The target is the ADD domain of rat DNA (cytosine-5)-methyltransferase 3-like.

Target sequence: EVNVNQRNIEDICLCCGSLQVYAQHPLFEGGICAPCKDKFLETLFLYDEDGHQSYCTICCSGHTLFICESPDCTRCYCFECVDILVGPGTSERINAMACWVCFLCLPFSRSGLLQRRKKWRHQLKAFHDREGA

Starting minibinder: SRIAEHERFIAYMERAVAEGRGLEALVAMLNERLRIVSELLRRVSSPEEDRAYRRIYRELYHLKKRAQRLHEAQQ

Folding the sequences together gives this model.
Amino acid sequence: EVNVNQRNIEDICLCCGSLQVYAQHPLFEGGICAPCKDKFLETLFLYDEDGHQSYCTICCSGHTLFICESPDCTRCYCFECVDILVGPGTSERINAMACWVCFLCLPFSRSGLLQRRKKWRHQLKAFHDREGA
Amino acid sequence: SRIAEHERFIAYMERAVAEGRGLEALVAMLNERLRIVSELLRRVSSPEEDRAYRRIYRELYHLKKRAQRLHEAQQ
């Protein structure tokens, strides 16, 4: 069975594209390499004084960002990641929307190559407990 | 300082958006300031400055969205 999907998204770091996958990404189907796992733990669990995150949920960086407008969400995503993973033209489409909610808050689980993991909140907590020690 | 200038711009724009006139032009001004801050983020090396500019970006972003929603409500 190992030979059927040698280039699936689980074998690629979702954050940077590295083929040196360390673990499964906790939020979306895909891998995460060891350097990006460290960056993920450093940035995505750091909240500013107003309770919001300032780094792209995917690449843990980003210079031009969309901010989720769901009431309980604090996450943002960069233009580059959405254009690569959701599809070309996505950043322009989102930029034109008066109100946008992110890929973890949408009622459907798939946006282009991004597939939200089932029970992602539980998976994120487990990931943090396992790797953050 | 650069940070203080951006904060003054935000304060001015908050008042302008609250007045509700010329919202299309205000959105354009906010978009341009967002572009400038994005460019600054590409060059900043200090973690302290990085966090400050990201906070400014977030404030501008929310203000732009508020202006956009108010503009649509007037249509």

All structures and binding outcomes here were predicted by a model, not measured.

The first mutant, Q68M/E72R, was predicted to strengthen binding and became the baseline. On binder helix 3, Gln68 and Glu72 had only grazed the target. Met68 now packed against target Ala96 and Ala98, while Arg72 hydrogen-bonded to the Ala96 backbone and rested on Ala98. Binder Lys65 and Arg69 also gained hydrogen bonds to the target backbone. Methionine plausibly suited this small nonpolar patch, though this mutant alone could not separate the swaps.

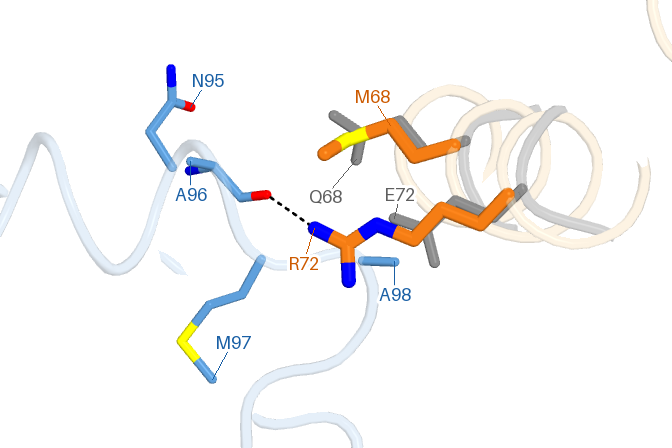
Q68M/E72R beside target Asn95, Ala96, Met97 and Ala98, with old side chains gray, new ones orange and target residues blue. In every panel, a dashed line is a polar contact in that particular model; the description keeps to bonds found in a majority of the models.

With S38T, predicted affinity fell, so the serine stayed. From binder helix 2, Ser38 had hydrogen-bonded to target Thr64 and the His63 backbone. Threonine merely packed against them, and binder Leu41 lost touch with His63. Its extra methyl may have kept the hydroxyl from lining up.

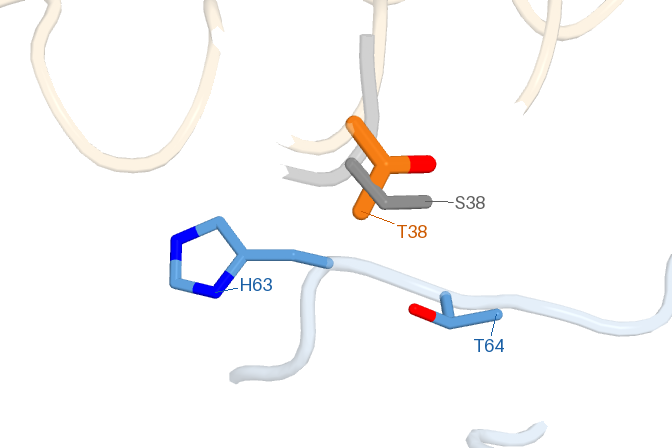
S38T with target His63 and Thr64.

K64A left predicted binding about the same and was not kept. Shortening this helix 3 lysine removed its hydrogen bond to target Asn95, and binder Lys65 and Met68 lost contacts with target Ile94 and Ala96, respectively. The Asn95 bond therefore looked dispensable.

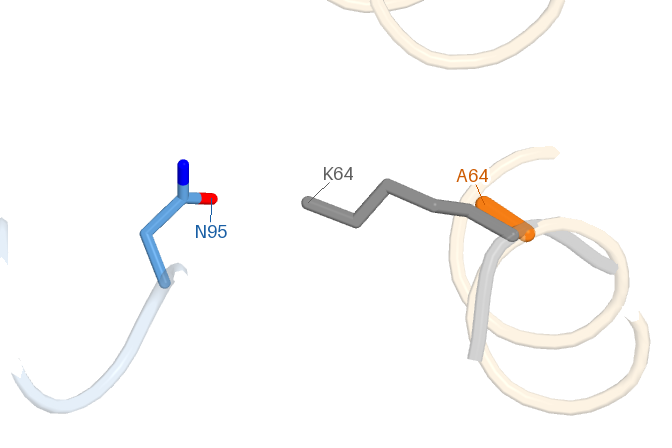
K64A next to target Asn95.

The calculation was indifferent to N31K, and the baseline stood. Asn31 on binder helix 2 had only brushed target Asn95, and lysine found no lasting partner. Binder Lys64 lost its bond to Asn95, again at no apparent cost.

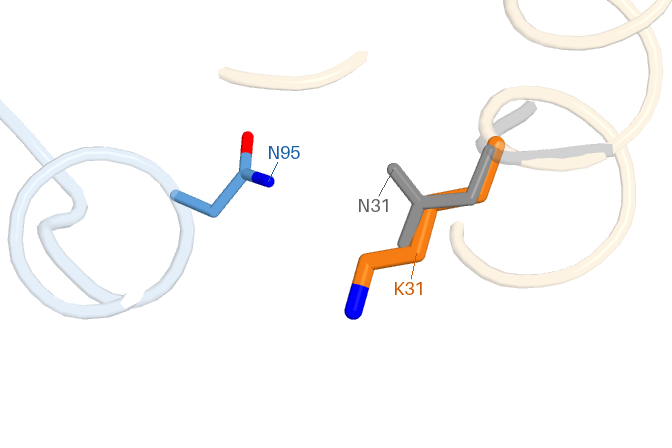
N31K shown with target Asn95.

L30T/L63V made no real difference to predicted affinity and was set aside. These binder positions, on helices 2 and 3, had no stable contact with the target before or after. Packing between binder Lys65 and target Glu69 disappeared, apparently without consequence.

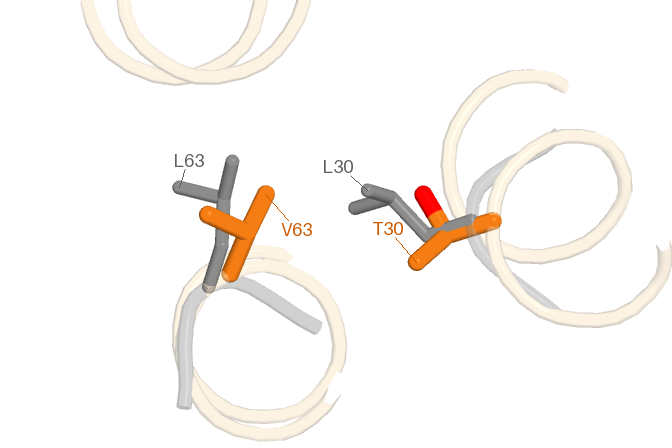
L30T/L63V, with no target residue near enough to draw.

S38A/R42E was predicted to weaken binding and was dropped. On helix 2, Ala38 still touched target Thr64 but had no hydroxyl to make the serine's hydrogen bonds. Glu42 lay against target His63, as arginine had. The missing bonds offered a likely explanation, although the charge reversal could also have contributed.

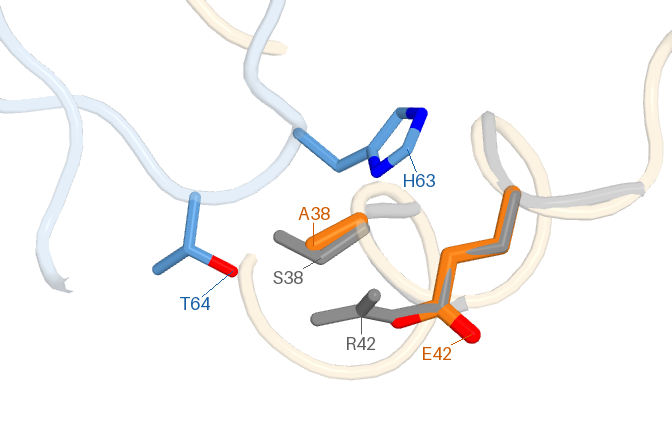
S38A/R42E beside target His63 and Thr64.

The calculation also disfavored R42E/M68I, leaving the baseline in place. Binder Glu42 again kept contact with target His63. Ile68 reached target Ala98 but no longer Ala96, and binder Lys65 came off Ala98. A shorter, branched side chain may have covered the alanine patch less well, but R42E, shared with the previous mutant, remained a suspect too.

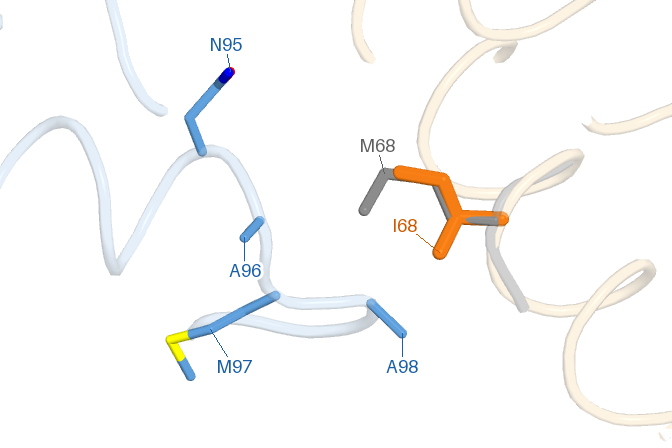
M68I alongside target Asn95, Ala96, Met97 and Ala98.

Predicted affinity held roughly level with L41Q/D50W, which was not carried forward. On helix 2, Gln41 gave up the leucine's packing against target His63, and binder Ser38 and Arg42 also lost their contacts there. On helix 3, binder Asp50 had hydrogen-bonded to target Tyr55, whereas tryptophan lay across target Ser54, Tyr55 and Gly62. The new packing may have offset the losses.

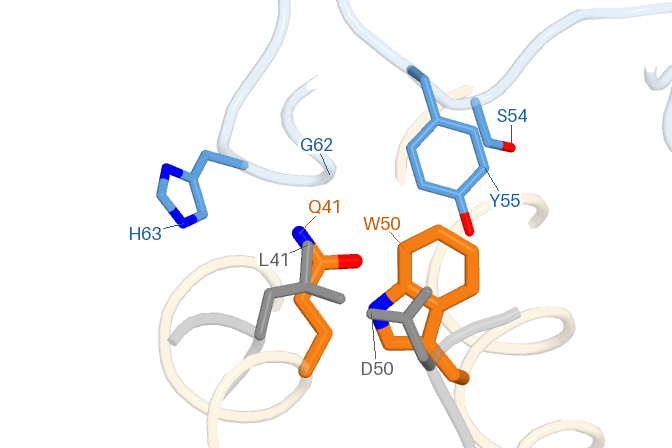
L41Q/D50W with target Ser54, Tyr55, Gly62 and His63.

R54T/R58N was predicted to weaken binding greatly and was rejected. In the baseline, Arg54 on binder helix 3 hydrogen-bonded to the backbones of target Ser54 and Gly62 and leaned on Tyr55. One turn along, Arg58 formed salt bridges with target Asp48 and Asp50, hydrogen-bonded to Ser54 and packed against His52 and Ile67. The mutant could not be placed reliably on the target. Short, neutral side chains presumably lacked the reach and charge to sustain this network.

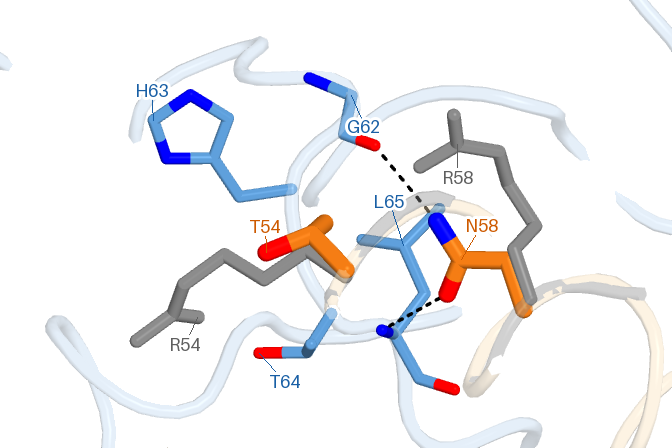
R54T/R58N near target Gly62, His63, Thr64 and Leu65, with the old binder overlaid on the new pose.

Predicted affinity fell sharply with R58I/K65R, which was also discarded. Isoleucine could not supply Arg58's salt bridges. The other swap preserved the charge of binder Lys65, which had hydrogen-bonded to the backbones of target Ile94 and Met97. The binder's placement was too uncertain to read new contacts. Loss of Arg58, common to this mutant and the previous one, was the likeliest cause, though it was not tested alone.

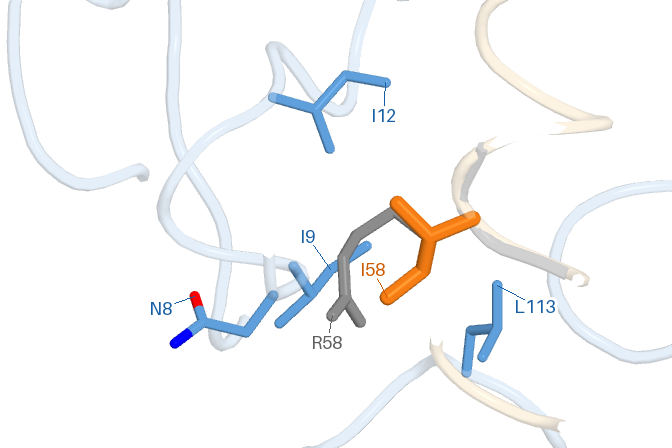
R58I near target Asn8, Ile9, Ile12 and Leu113, with the old binder superimposed on the new pose.

R72E, a return to the starting residue, was neutral in the calculation, so the baseline kept Arg72. Glutamate still rested on target Ala98 but made no hydrogen bond to the Ala96 backbone. Since this mutant differed from the start only by Q68M, methionine appeared to account for most of the first gain.

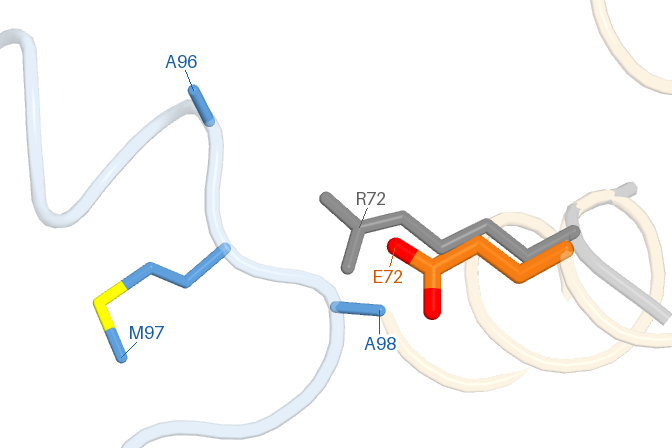
R72E beside target Ala96, Met97 and Ala98.

K64F/R72A was slightly disfavored by the calculation and was not adopted. Binder Phe64 packed against target Asn95 in place of a hydrogen bond, and Ala72 lost the arginine's hold on target Ala96 and Ala98. Farther away, binder Arg58 lost its salt bridge to target Asp50 and its hydrogen bond to Ser54. Both swapped positions had tolerated other changes, so that indirect loosening may have caused the small decline.

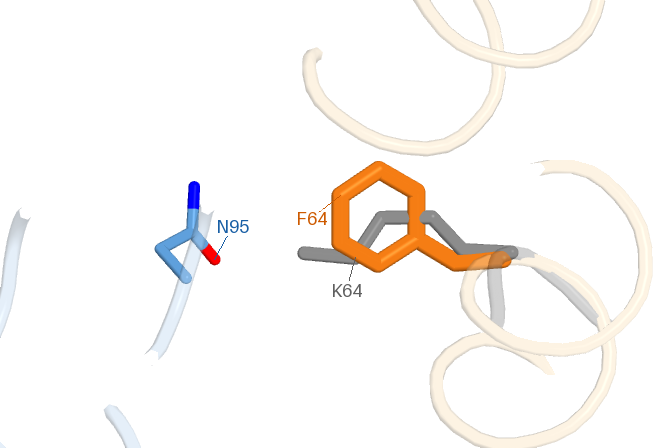
K64F against target Asn95.

L41N/Y61W lowered predicted affinity, and the baseline was retained. Binder Asn41 still touched target His63. On helix 3, Tyr61 had packed against target Phe66 and Ile67 and hydrogen-bonded to the Ile67 backbone. Tryptophan kept that packing and reached target Glu69, but bonded to the Leu65 backbone instead. Tyrosine may have matched this strand's edge better, although a cost from L41N could not be excluded.

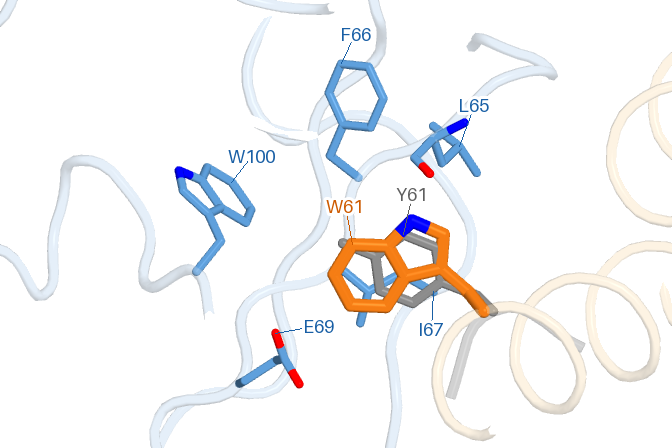
Y61W among target Leu65, Phe66, Ile67, Glu69 and Trp100.

A11R/I36E was predicted to strengthen binding slightly and became the baseline. Neither position, on binder helices 1 and 2 respectively, engaged the target before or after, so the contacts did not explain the gain. Trading nonpolar side chains for charged ones may have suited the binder's own surface.

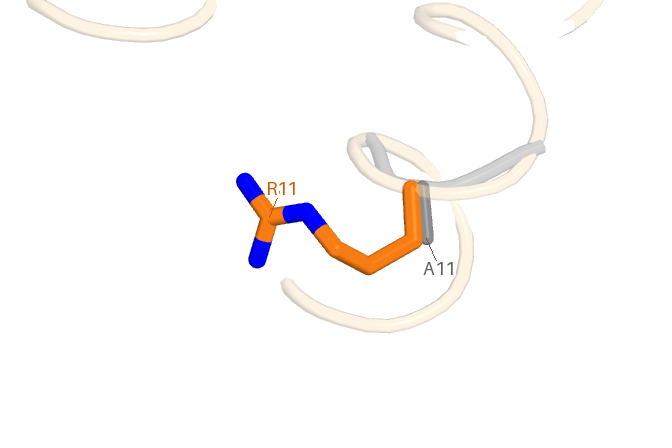
A11R, with no target residue within drawing distance.

The calculation strongly disfavored Y57W/M68I, and neither swap was kept. Tyr57 on binder helix 3 had packed against target Thr64 and Leu65 and hydrogen-bonded to the Leu65 backbone. Tryptophan kept the packing and reached target Phe79 but lost the bond, while Ile68 again missed target Ala96. Although new hydrogen bonds formed elsewhere, binder Ser38 lost its bonds to target His63 and Thr64, and Arg42 came off His63. The larger ring may have displaced helix 2, but its effect was not separated from that of M68I.

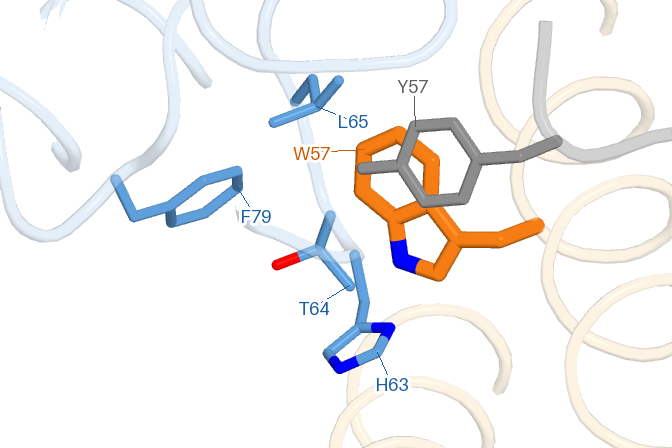
Y57W with target His63, Thr64, Leu65 and Phe79.

Predicted affinity rose slightly with E59Q, which joined the baseline. Neither side chain at this helix 3 position made a lasting target contact. One possible reason for the gain was that removing a negative charge beside binder Arg58 eased repulsion from target Asp48 and Asp50.

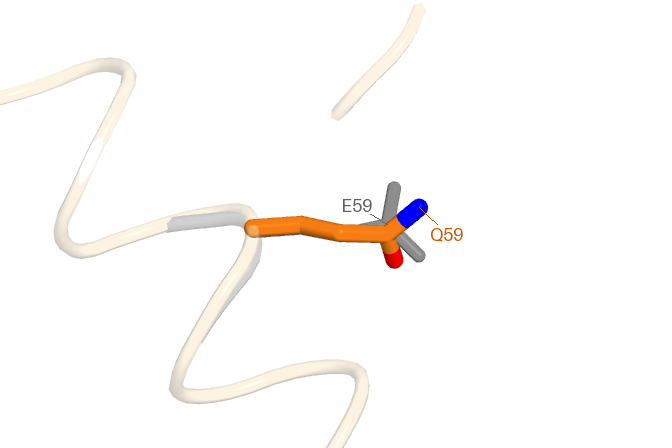
E59Q, with no target residue close enough to show.

The best design overall carried A11R/I36E/E59Q/Q68M/E72R. It was predicted to bind far more strongly than the starting design, with a confidently modelled interface.

Final sequence: SRIAEHERFIRYMERAVAEGRGLEALVAMLNERLREVSELLRRVSSPEEDRAYRRIYRQLYHLKKRAMRLHRAQQ

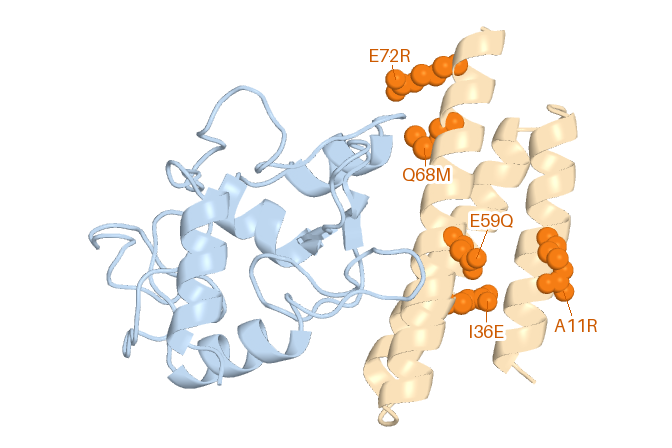
The whole final complex, with the target pale blue, the binder pale orange and side chains that differ from the start as orange spheres.

For this target, the predictions favored long, positive side chains at binder positions 54 and 58, with Arg58 facing target Asp48 and Asp50 and Arg54 bonding to loop backbone. They favored keeping binder Tyr57 and Tyr61, which both packed against and hydrogen-bonded to the target's Leu65 to Ile67 strand. On either side, they preferred the small hydroxyl of binder Ser38 by target His63 and Thr64, and flexible, nonpolar Met68 over target Ala96 and Ala98. Binder positions 64 and 72 were more forgiving, and swaps outside the interface offered small predicted gains.

The calculation argued against threonine at binder position 38. On the evidence of paired swaps only, it also disfavored removing the arginines at 54 and 58, enlarging either tyrosine to tryptophan, and placing alanine at 38, glutamate at 42 or isoleucine at 68.